# Covering the greasy face of a PC4-like protein with a three-helix minibinder

This site poses a problem of balance. The target offers a broad greasy surface, partly helix and partly strand, edged with lysine and arginine. A binder must bury oily side chains there without crowding them, and must avoid setting charge where there is only grease to meet it. The target is Transcriptional Coactivator p15 (PC4) from Roseivivax; proteins of this family are known for binding single-stranded DNA. Every structure and every binding verdict below was computed, and none was measured.

Target sequence: MTTLAIISKGKDEEVRVTLEQFRGRQRIDVRTWFRGEDGKMHPTKQGCFIRPRHLPEFCAGLNKALHALSEKRRAW

Starting design: SDEIVRALINALASLNASSGESEIEIIKNAILLLKAFLKVVKELEKGASGEDAKMYKKLQKELKKNIKNLKKLVKELKKAQ

The two are predicted to dock like this:
Amino acid sequence: MTTLAIISKGKDEEVRVTLEQFRGRQRIDVRTWFRGEDGKMHPTKQGCFIRPRHLPEFCAGLNKALHALSEKRRAW
Amino acid sequence: SDEIVRALINALASLNASSGESEIEIIKNAILLLKAFLKVVKELEKGASGEDAKMYKKLQKELKKNIKNLKKLVKELKKAQ
Repeated sequence: MTTLAIISKGKDEEVRVTLEQFRGRQRIDVRTWFRGEDGKMHPTKQGCFIRPRHLPEFCAGLNKALHALSEKRRAW
Repeated sequence: SDEIVRALINALASLNASSGESEIEIIKNAILLLKAFLKVVKELEKGASGEDAKMYKKLQKELKKNIKNLKKLVKELKKAQ
């Protein structure tokens, strides 16, 4: 498991983007992590796995979502 | 499909806390997310050949363009403050 990005959501929460090997195949995990009582970060149920073959569609969707958020807050 | 888009919207909402965050902070978080996917695609390209490698190279170009545009937007918004 390779952590490629950590994006803070607050004191005890973060979003991680990780590249994993699972049964000989690669997958991308985008997931919220939370700091537990032991001081260690643990993954939550909030997240998704992305197969590499779906990355073009996912990134296109991300661009559409960012554009829609920009339009809602103000006319760009 | 719709499931992927919905998960993405939830992730973006979680990153931005959907309320109260400044426009600049939302765009900075978007840049961080795009940079994360750029790193993912670069890692995948290392093990790819043929059509997969071409797809990853094209996706890298698109991600870099989007990052550049968003960085420019942040700079413009900071000047307007």

The binder is a bundle of three helices. In the starting model, helix 2 lay across the middle of the site, where the binder's Phe37 met the target's Val30, Ile50, Leu55, Phe58 and Cys59. Helix 1 covered the target's Phe58 and Leu62, and helix 3 reached Pro56 and Cys59. Each step below was tried on the current lead, meaning the best design so far.

## Step 1: L8S + S19Y

Leu8, on helix 1, lay against the target's Phe58, Gly61 and Leu62. Ser19, in the loop before helix 2, had no steady contact. With both changes, the design was predicted to bind better than the start, and it became the current lead. Ser8 stayed near the same residues and hydrogen-bonded to the backbone of Phe58, while Tyr19 still touched nothing steadily. The small polar side chain probably suited this spot, though the two changes were not separated.

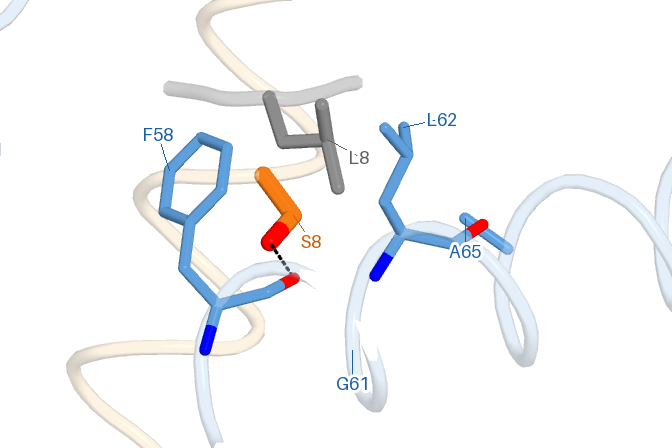
L8S, with the old side chain in gray, the new one in orange and the target's Phe58, Gly61, Leu62 and Ala65 in blue. Throughout, dashed lines are the polar contacts of just the one model drawn; the text goes by what most predictions agree on, which may be fewer bonds.

## Step 2: L12F + L15R + V40R + L44M

These were four greasy contacts. Leu12 met the target's Leu62, Ala65 and Leu66; Leu15, in the loop, met Ile7 and Val15; Val40 met Leu4 and Ile28; and Leu44 met Gln26 and Pro52. The changed design was far less likely to bind, by the model, and the current lead stayed. The complex could not be placed with confidence, so no new contacts can be read. Putting arginines against greasy residues is a likely cause, but the group hides each change's share.

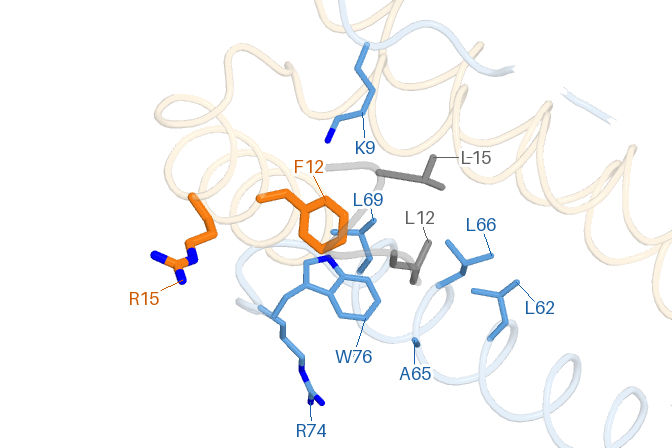
L12F and L15R laid onto the earlier design's pose, near the target's Lys9, Leu62, Ala65, Leu66, Leu69, Arg74 and Trp76.

## Step 3: A36K + Y56I

Ala36, on helix 2, rested on the target's Val17. Tyr56, on helix 3, only grazed Pro52. Predicted affinity fell steeply, and the change was not kept. Again the model gave no trustworthy placement. Lysine is long and charged where a small alanine had faced a valine, which may be the main fault, although Y56I was never tested alone.

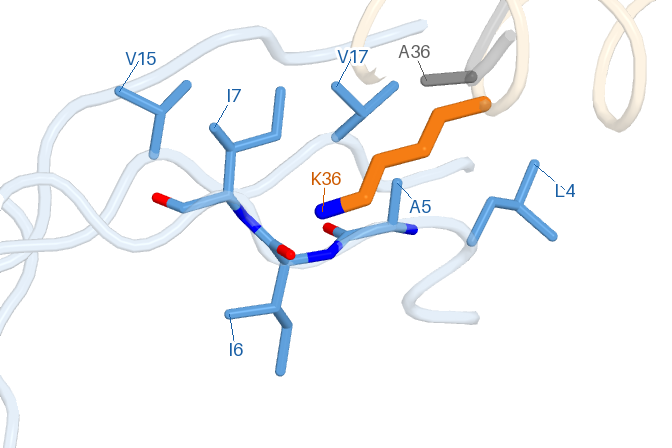
A36K laid onto the earlier design's pose, near the target's Leu4, Ala5, Ile6, Ile7, Val15 and Val17.

## Step 4: A30E + L32F

Both residues sit on helix 2: Ala30 touched the target's Leu66, and Leu32 touched Ile7. The pair was predicted to bind about as well as the current lead, which stayed. Glu30 kept Leu66 and formed a salt bridge with the target's Arg73; Phe32 kept Ile7. The salt bridge brought no visible predicted gain, perhaps because charged groups must give up water to pair.

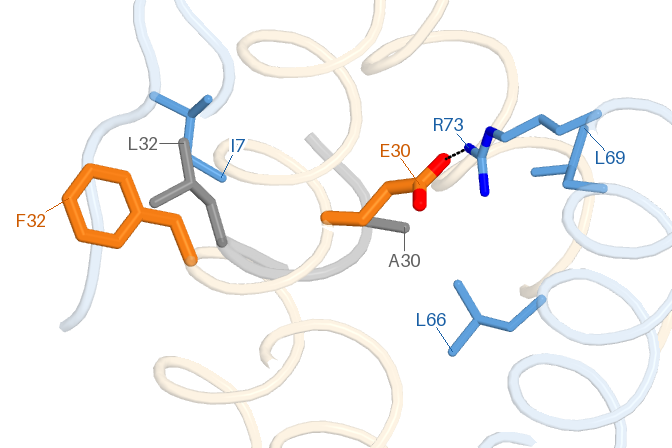
A30E and L32F, with the target's Ile7, Leu66, Leu69 and Arg73.

## Step 5: I9L + E23D + L34F + L77M

Leu34, on helix 2, touched the target's Leu62. Ile9 barely met Ala65, and neither Glu23 nor Leu77 had a steady contact. This group was predicted to bind far better, and it became the current lead. Phe34 now reached Cys59, Leu62, Asn63 and Leu66, while Asp23 only brushed Leu69 and the other two new residues touched nothing steadily. The larger aromatic ring probably helped by covering more grease, but it was not tested by itself.

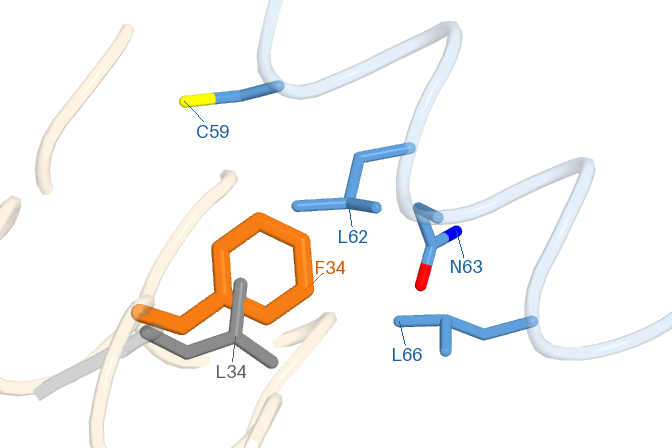
L34F, with the target's Cys59, Leu62, Asn63 and Leu66.

## Step 6: L12F + L32Y + F34W + V40T

Leu12 touched the target's Leu62 and Leu66, and Leu32 touched Ile7. The recently gained Phe34 held Cys59, Leu62, Asn63 and Leu66, and Val40 held Leu4 and Ile28. By the model, this version was far less likely to bind, so the current lead stood. No confident arrangement emerged. Two of the changes brought hydroxyl groups to greasy contacts and two brought bulkier rings; either could be responsible.

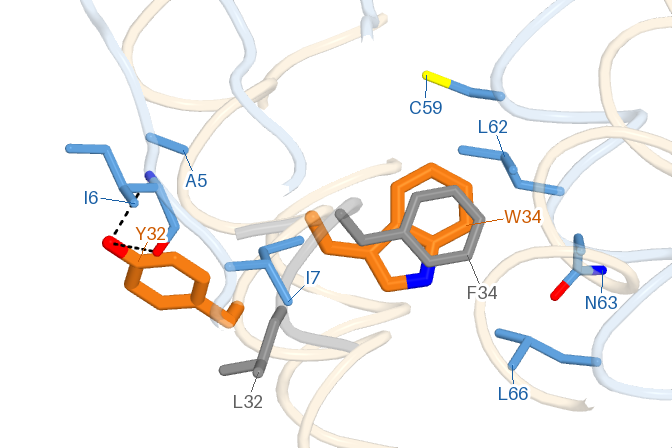
L32Y and F34W, near the target's Ala5, Ile6, Ile7, Cys59, Leu62, Asn63 and Leu66.

## Step 7: L15T + A30G

Leu15 touched the target's Ile7 and Val15 from the loop, and Ala30 touched Leu66. Predicted affinity rose, and this pair was carried forward. Thr15 had no steady contact and Gly30 barely met Leu66. Elsewhere, Met77 gained Ser70, while Ile4 let go of His54 and Glu57. Contacts mostly shrank, so they do not explain the predicted gain.

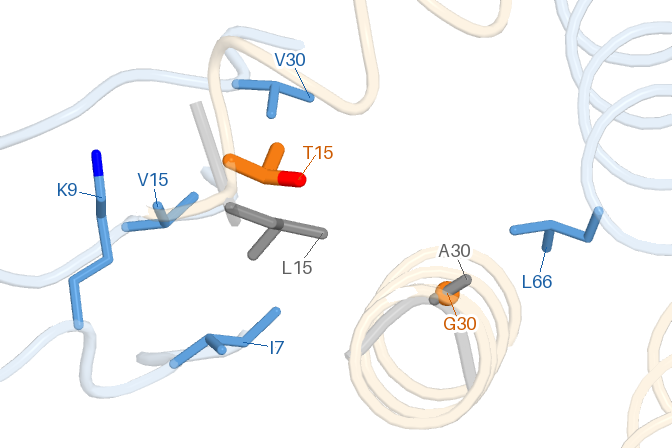
L15T and A30G, with the target's Ile7, Lys9, Val15, Val30 and Leu66.

## Step 8: S1F + D2L

At the start of the chain, Ser1 had no steady contact and Asp2 just grazed the target's Trp76. The double change was predicted to bind worse, and the current lead remained. Phe1 still found no steady partner, though Leu2 settled on Phe58, as did the neighboring Val5. Met77 lost Ser70. The added greasy contact did not pay off in the prediction, and the contacts do not show why.

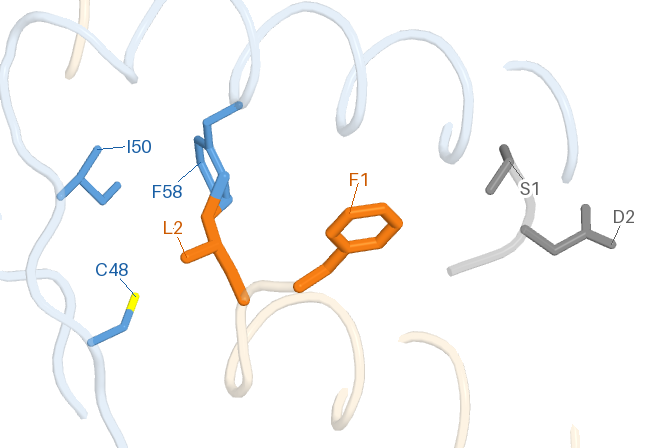
S1F and D2L, with the old binder laid onto the new pose, near the target's Cys48, Ile50 and Phe58.

## Step 9: D2E + I4F

Asp2 grazed the target's Trp76, and Ile4, on helix 1, no longer had a steady contact. The model saw essentially no difference in binding, so the current lead was retained. Neither Glu2 nor Phe4 made a steady contact. Since neither side chain engaged the target, a flat result is unsurprising.

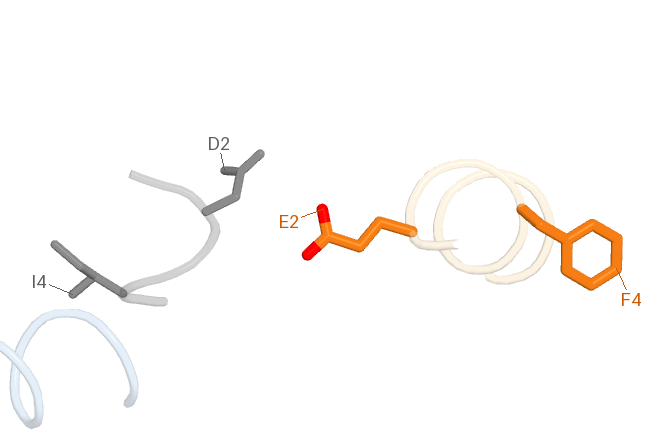
D2E and I4F, with the old binder laid onto the new pose; no target residue is close enough to be drawn.

## Step 10: L32W + L73E

Leu32 touched the target's Ile7, and Leu73, on helix 3, touched His67 and Ser70. Predicted affinity held level, and the current lead stayed. Trp32 spread over Ala5, Ile6, Ile7, Val15 and Val17, but the binder's Phe37 lost Val17. Glu73 hydrogen-bonded to Ser70 and left His67. The wider greasy cover at position 32 may have been offset by such losses.

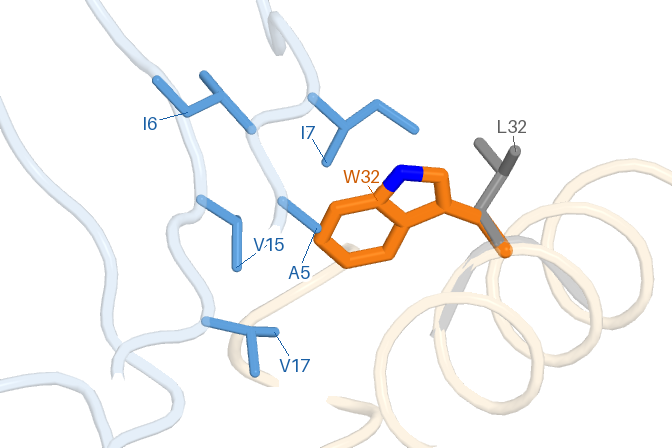
L32W, with the target's Ala5, Ile6, Ile7, Val15 and Val17.

## Step 11: E3P + I4N + S49G

None of Glu3, Ile4 and Ser49 had a steady contact; the last sits in the loop before helix 3. The trio was predicted to bind about equally well, and it was not adopted. Asn4 now met the target's Phe58, and nearby Ala7 met Cys48, while Pro3 and Gly49 stayed clear of the target. Contacts were gained without a predicted benefit, and they do not say why.

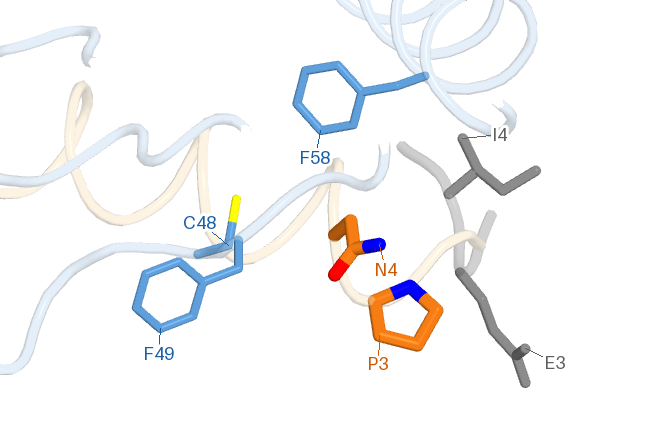
E3P and I4N, with the old binder laid onto the new pose, near the target's Cys48, Phe49 and Phe58.

## Step 12: E51K + Y56F

Glu51, early in helix 3, touched nothing steadily, and Tyr56 barely met the target's Pro52. By the model, binding was neither more nor less likely, and the current lead stayed. Phe56 rested more firmly on Pro52; Lys51 remained without a contact. Losing the hydroxyl let a greasier ring meet the proline, but this edge contact seems to carry little predicted weight.

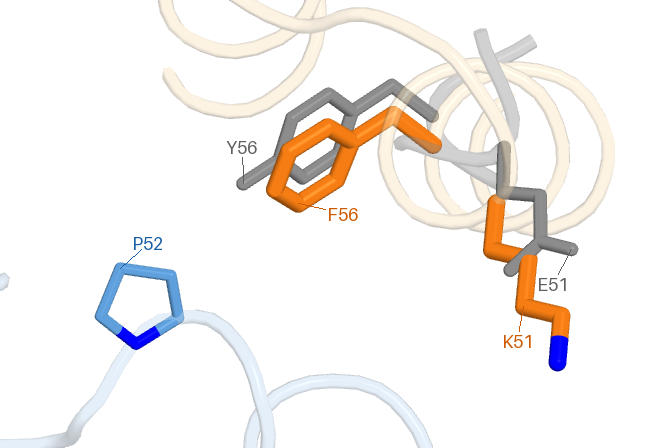
E51K and Y56F, with the target's Pro52.

## Step 13: I4N + S8V + K58R

Ile4 had no steady contact, Ser8 only grazed the target's Phe58, Gly61 and Ala65, and Lys58, on helix 3, touched nothing steadily. Together the changes were more likely to bind, by the model, and they became part of the current lead. Asn4 met Cys48 and Phe58, Val8 met Val30 and Phe58, and Arg58 stayed free. Ala11 also gained a backbone hydrogen bond to the target's Lys9. Valine is greasier than serine yet smaller than the original leucine, which may suit position 8, though its partners share any credit.

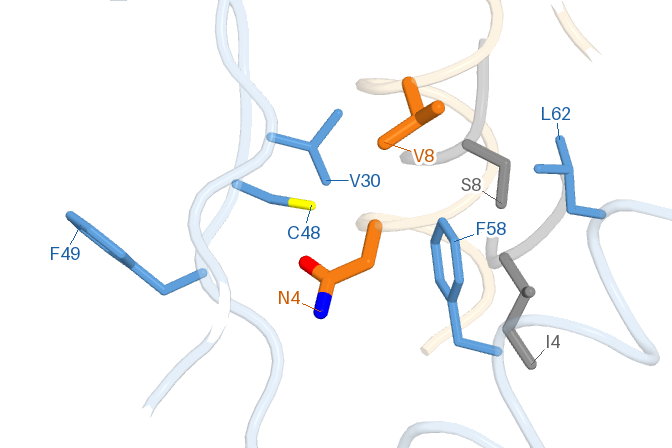
I4N and S8V, with the old binder laid onto the new pose, near the target's Val30, Cys48, Phe49, Phe58 and Leu62.

## Step 14: N4F + D23E + K39F + N66T

Asn4 touched the target's Cys48 and Phe58, and Asp23 touched Leu69. Lys39 just met Leu4, while Asn66, on helix 3, hydrogen-bonded to Asn63. Predicted affinity dropped sharply, and the current lead stood. Phe4 kept both of its partners, Glu23 added Arg73, and Phe39 settled on Leu4. Thr66 stayed against Asn63 but lost the hydrogen bond, and Phe34 lost Leu66. These modest shifts do not account for so large a predicted drop.

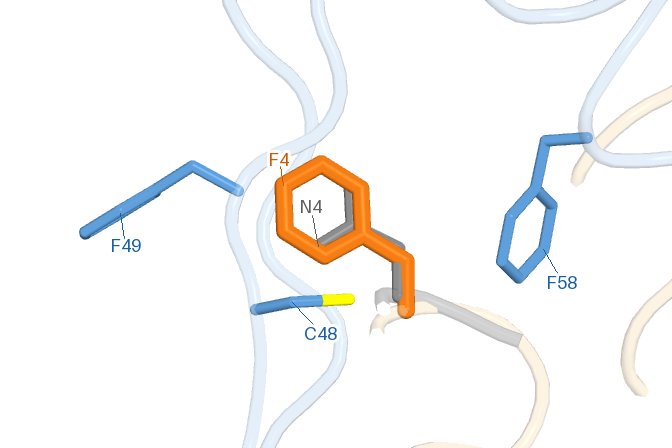
N4F, with the target's Cys48, Phe49 and Phe58.

## Step 15: I27F + F34E + M77I

Ile27, on helix 2, touched the target's Leu66 and Leu69. Phe34 held Cys59, Leu62, Asn63 and Leu66, and Met77 touched Ser70. This design was predicted to bind far worse, and it was dropped. Glu34 kept only Leu62, Phe27 moved to Leu69 and Ser70, and Ile77 met Arg73. Ala13 also lost its backbone hydrogen bond to the target's Lys9. A negative charge among greasy residues is the likeliest fault, but the other changes may have contributed.

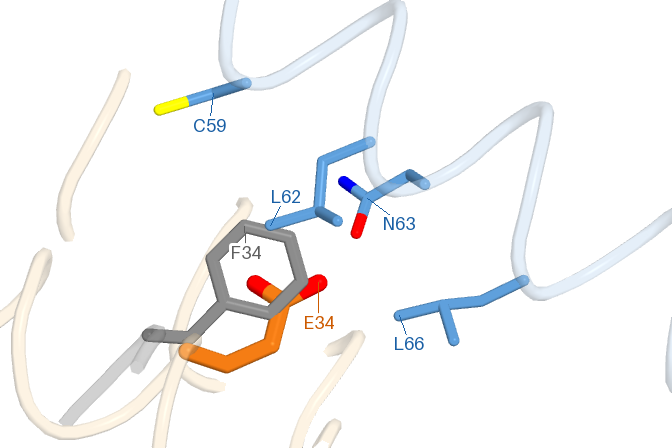
F34E, with the target's Cys59, Leu62, Asn63 and Leu66.

## Step 16: L73R + E76T

Leu73 touched the target's His67 and Ser70; Glu76, close by on helix 3, had no steady contact. The prediction barely moved, and the current lead was kept. Arg73 hydrogen-bonded to Ser70 but came close to the target's Arg74, which carries the same charge. Thr76 touched nothing steadily. The new hydrogen bond and the repulsion may roughly have cancelled out.

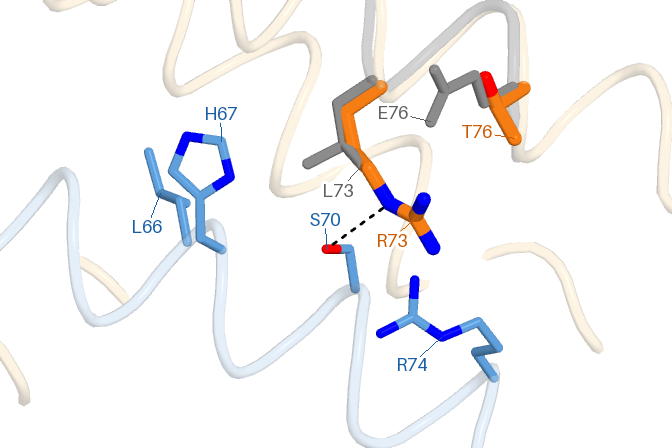
L73R and E76T, with the target's Leu66, His67, Ser70 and Arg74.

## Step 17: E3P + L32I + E43I

Glu3 had no steady contact, Leu32 touched the target's Ile7, and Glu43, late in helix 2, barely met Leu19. The three changes left predicted affinity about where it was, so the current lead stayed. Ile32 kept Ile7, and Ile43 rested properly on Leu19, but the binder's Phe37 lost Leu55. Greasy contact at the edge may not make up for a loss nearer the middle.

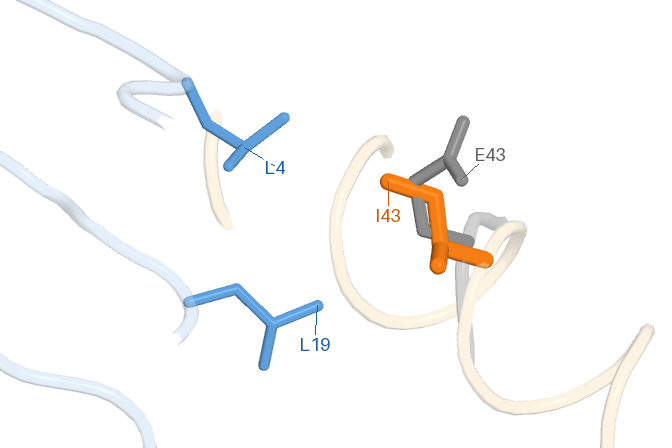
E43I, with the target's Leu4 and Leu19.

## Step 18: L44Y + L63M

Leu44, on helix 2, touched the target's Leu19, Gln26 and Pro52, and Leu63, on helix 3, touched Cys59. The pair was less likely to bind, by the model, and the current lead was not replaced. Tyr44 kept only Pro52, while Met63 held on to Cys59. Phe34 also lost Leu66. The bulkier, more polar tyrosine probably fitted position 44 less well than leucine.

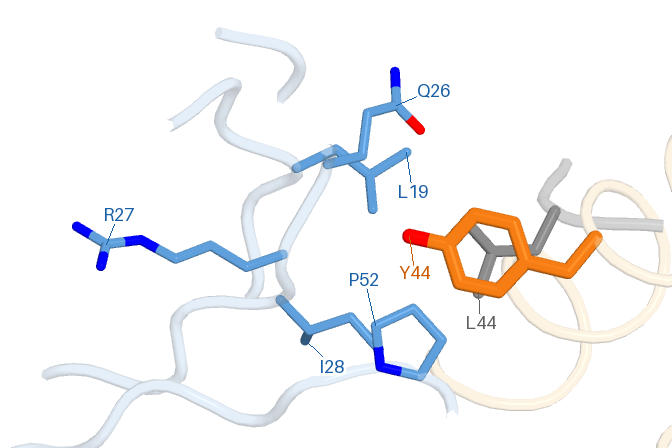
L44Y, with the target's Leu19, Gln26, Arg27, Ile28 and Pro52.

## The best design

The overall best was the design from step 13, predicted to bind far better than the start. It carries I4N, L8V, I9L, L15T, S19Y, E23D, A30G, L34F, K58R and L77M.

Final design: SDENVRAVLNALASTNASYGESDIEIIKNGILLFKAFLKVVKELEKGASGEDAKMYKRLQKELKKNIKNLKKLVKEMKKAQ

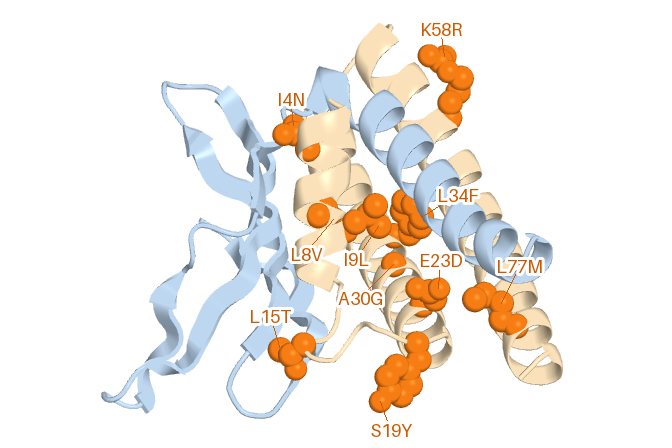
The whole final complex, with the target in pale blue, the binder in pale orange and the side chains that differ from the start as orange spheres.

## What this target wants from a binder

The predictions favor a greasy helix 2 across the center of the site. Phe37 spans the target's Val17, Val30, Leu55, Phe58 and Cys59, and was never varied. Position 34 looks best as phenylalanine over Cys59, Leu62, Asn63 and Leu66: it arrived with a large predicted gain, and the groups that replaced it with tryptophan or glutamate fell far behind. Position 40 seems to want valine against Leu4 and Ile28, position 44 leucine against Leu19, Gln26 and Pro52, and position 36 a small residue beside Val17. All of these readings come from grouped changes.

Position 32 needs grease over Ile7 but is forgiving: leucine, isoleucine, phenylalanine and tryptophan came out about level, while tyrosine appeared only in a failed group. On helix 1, a mid-sized greasy residue at position 8 and asparagine at position 4 are favored near Phe58, and leucine at position 12 is the safer choice. Helix 3 adds greasy support through Leu59 and Leu63 at Cys59, and Asn66 supplies a polar partner for Asn63.

The edges matter less. Position 73 took either charge beside Ser70 without a predicted change, and a salt bridge to Arg73 brought no gain. What to avoid, on these predictions, is charge facing the greasy center, extra bulk where the fit is already close, and greasy additions at the start of the chain. More contacts alone did not reliably mean stronger predicted binding.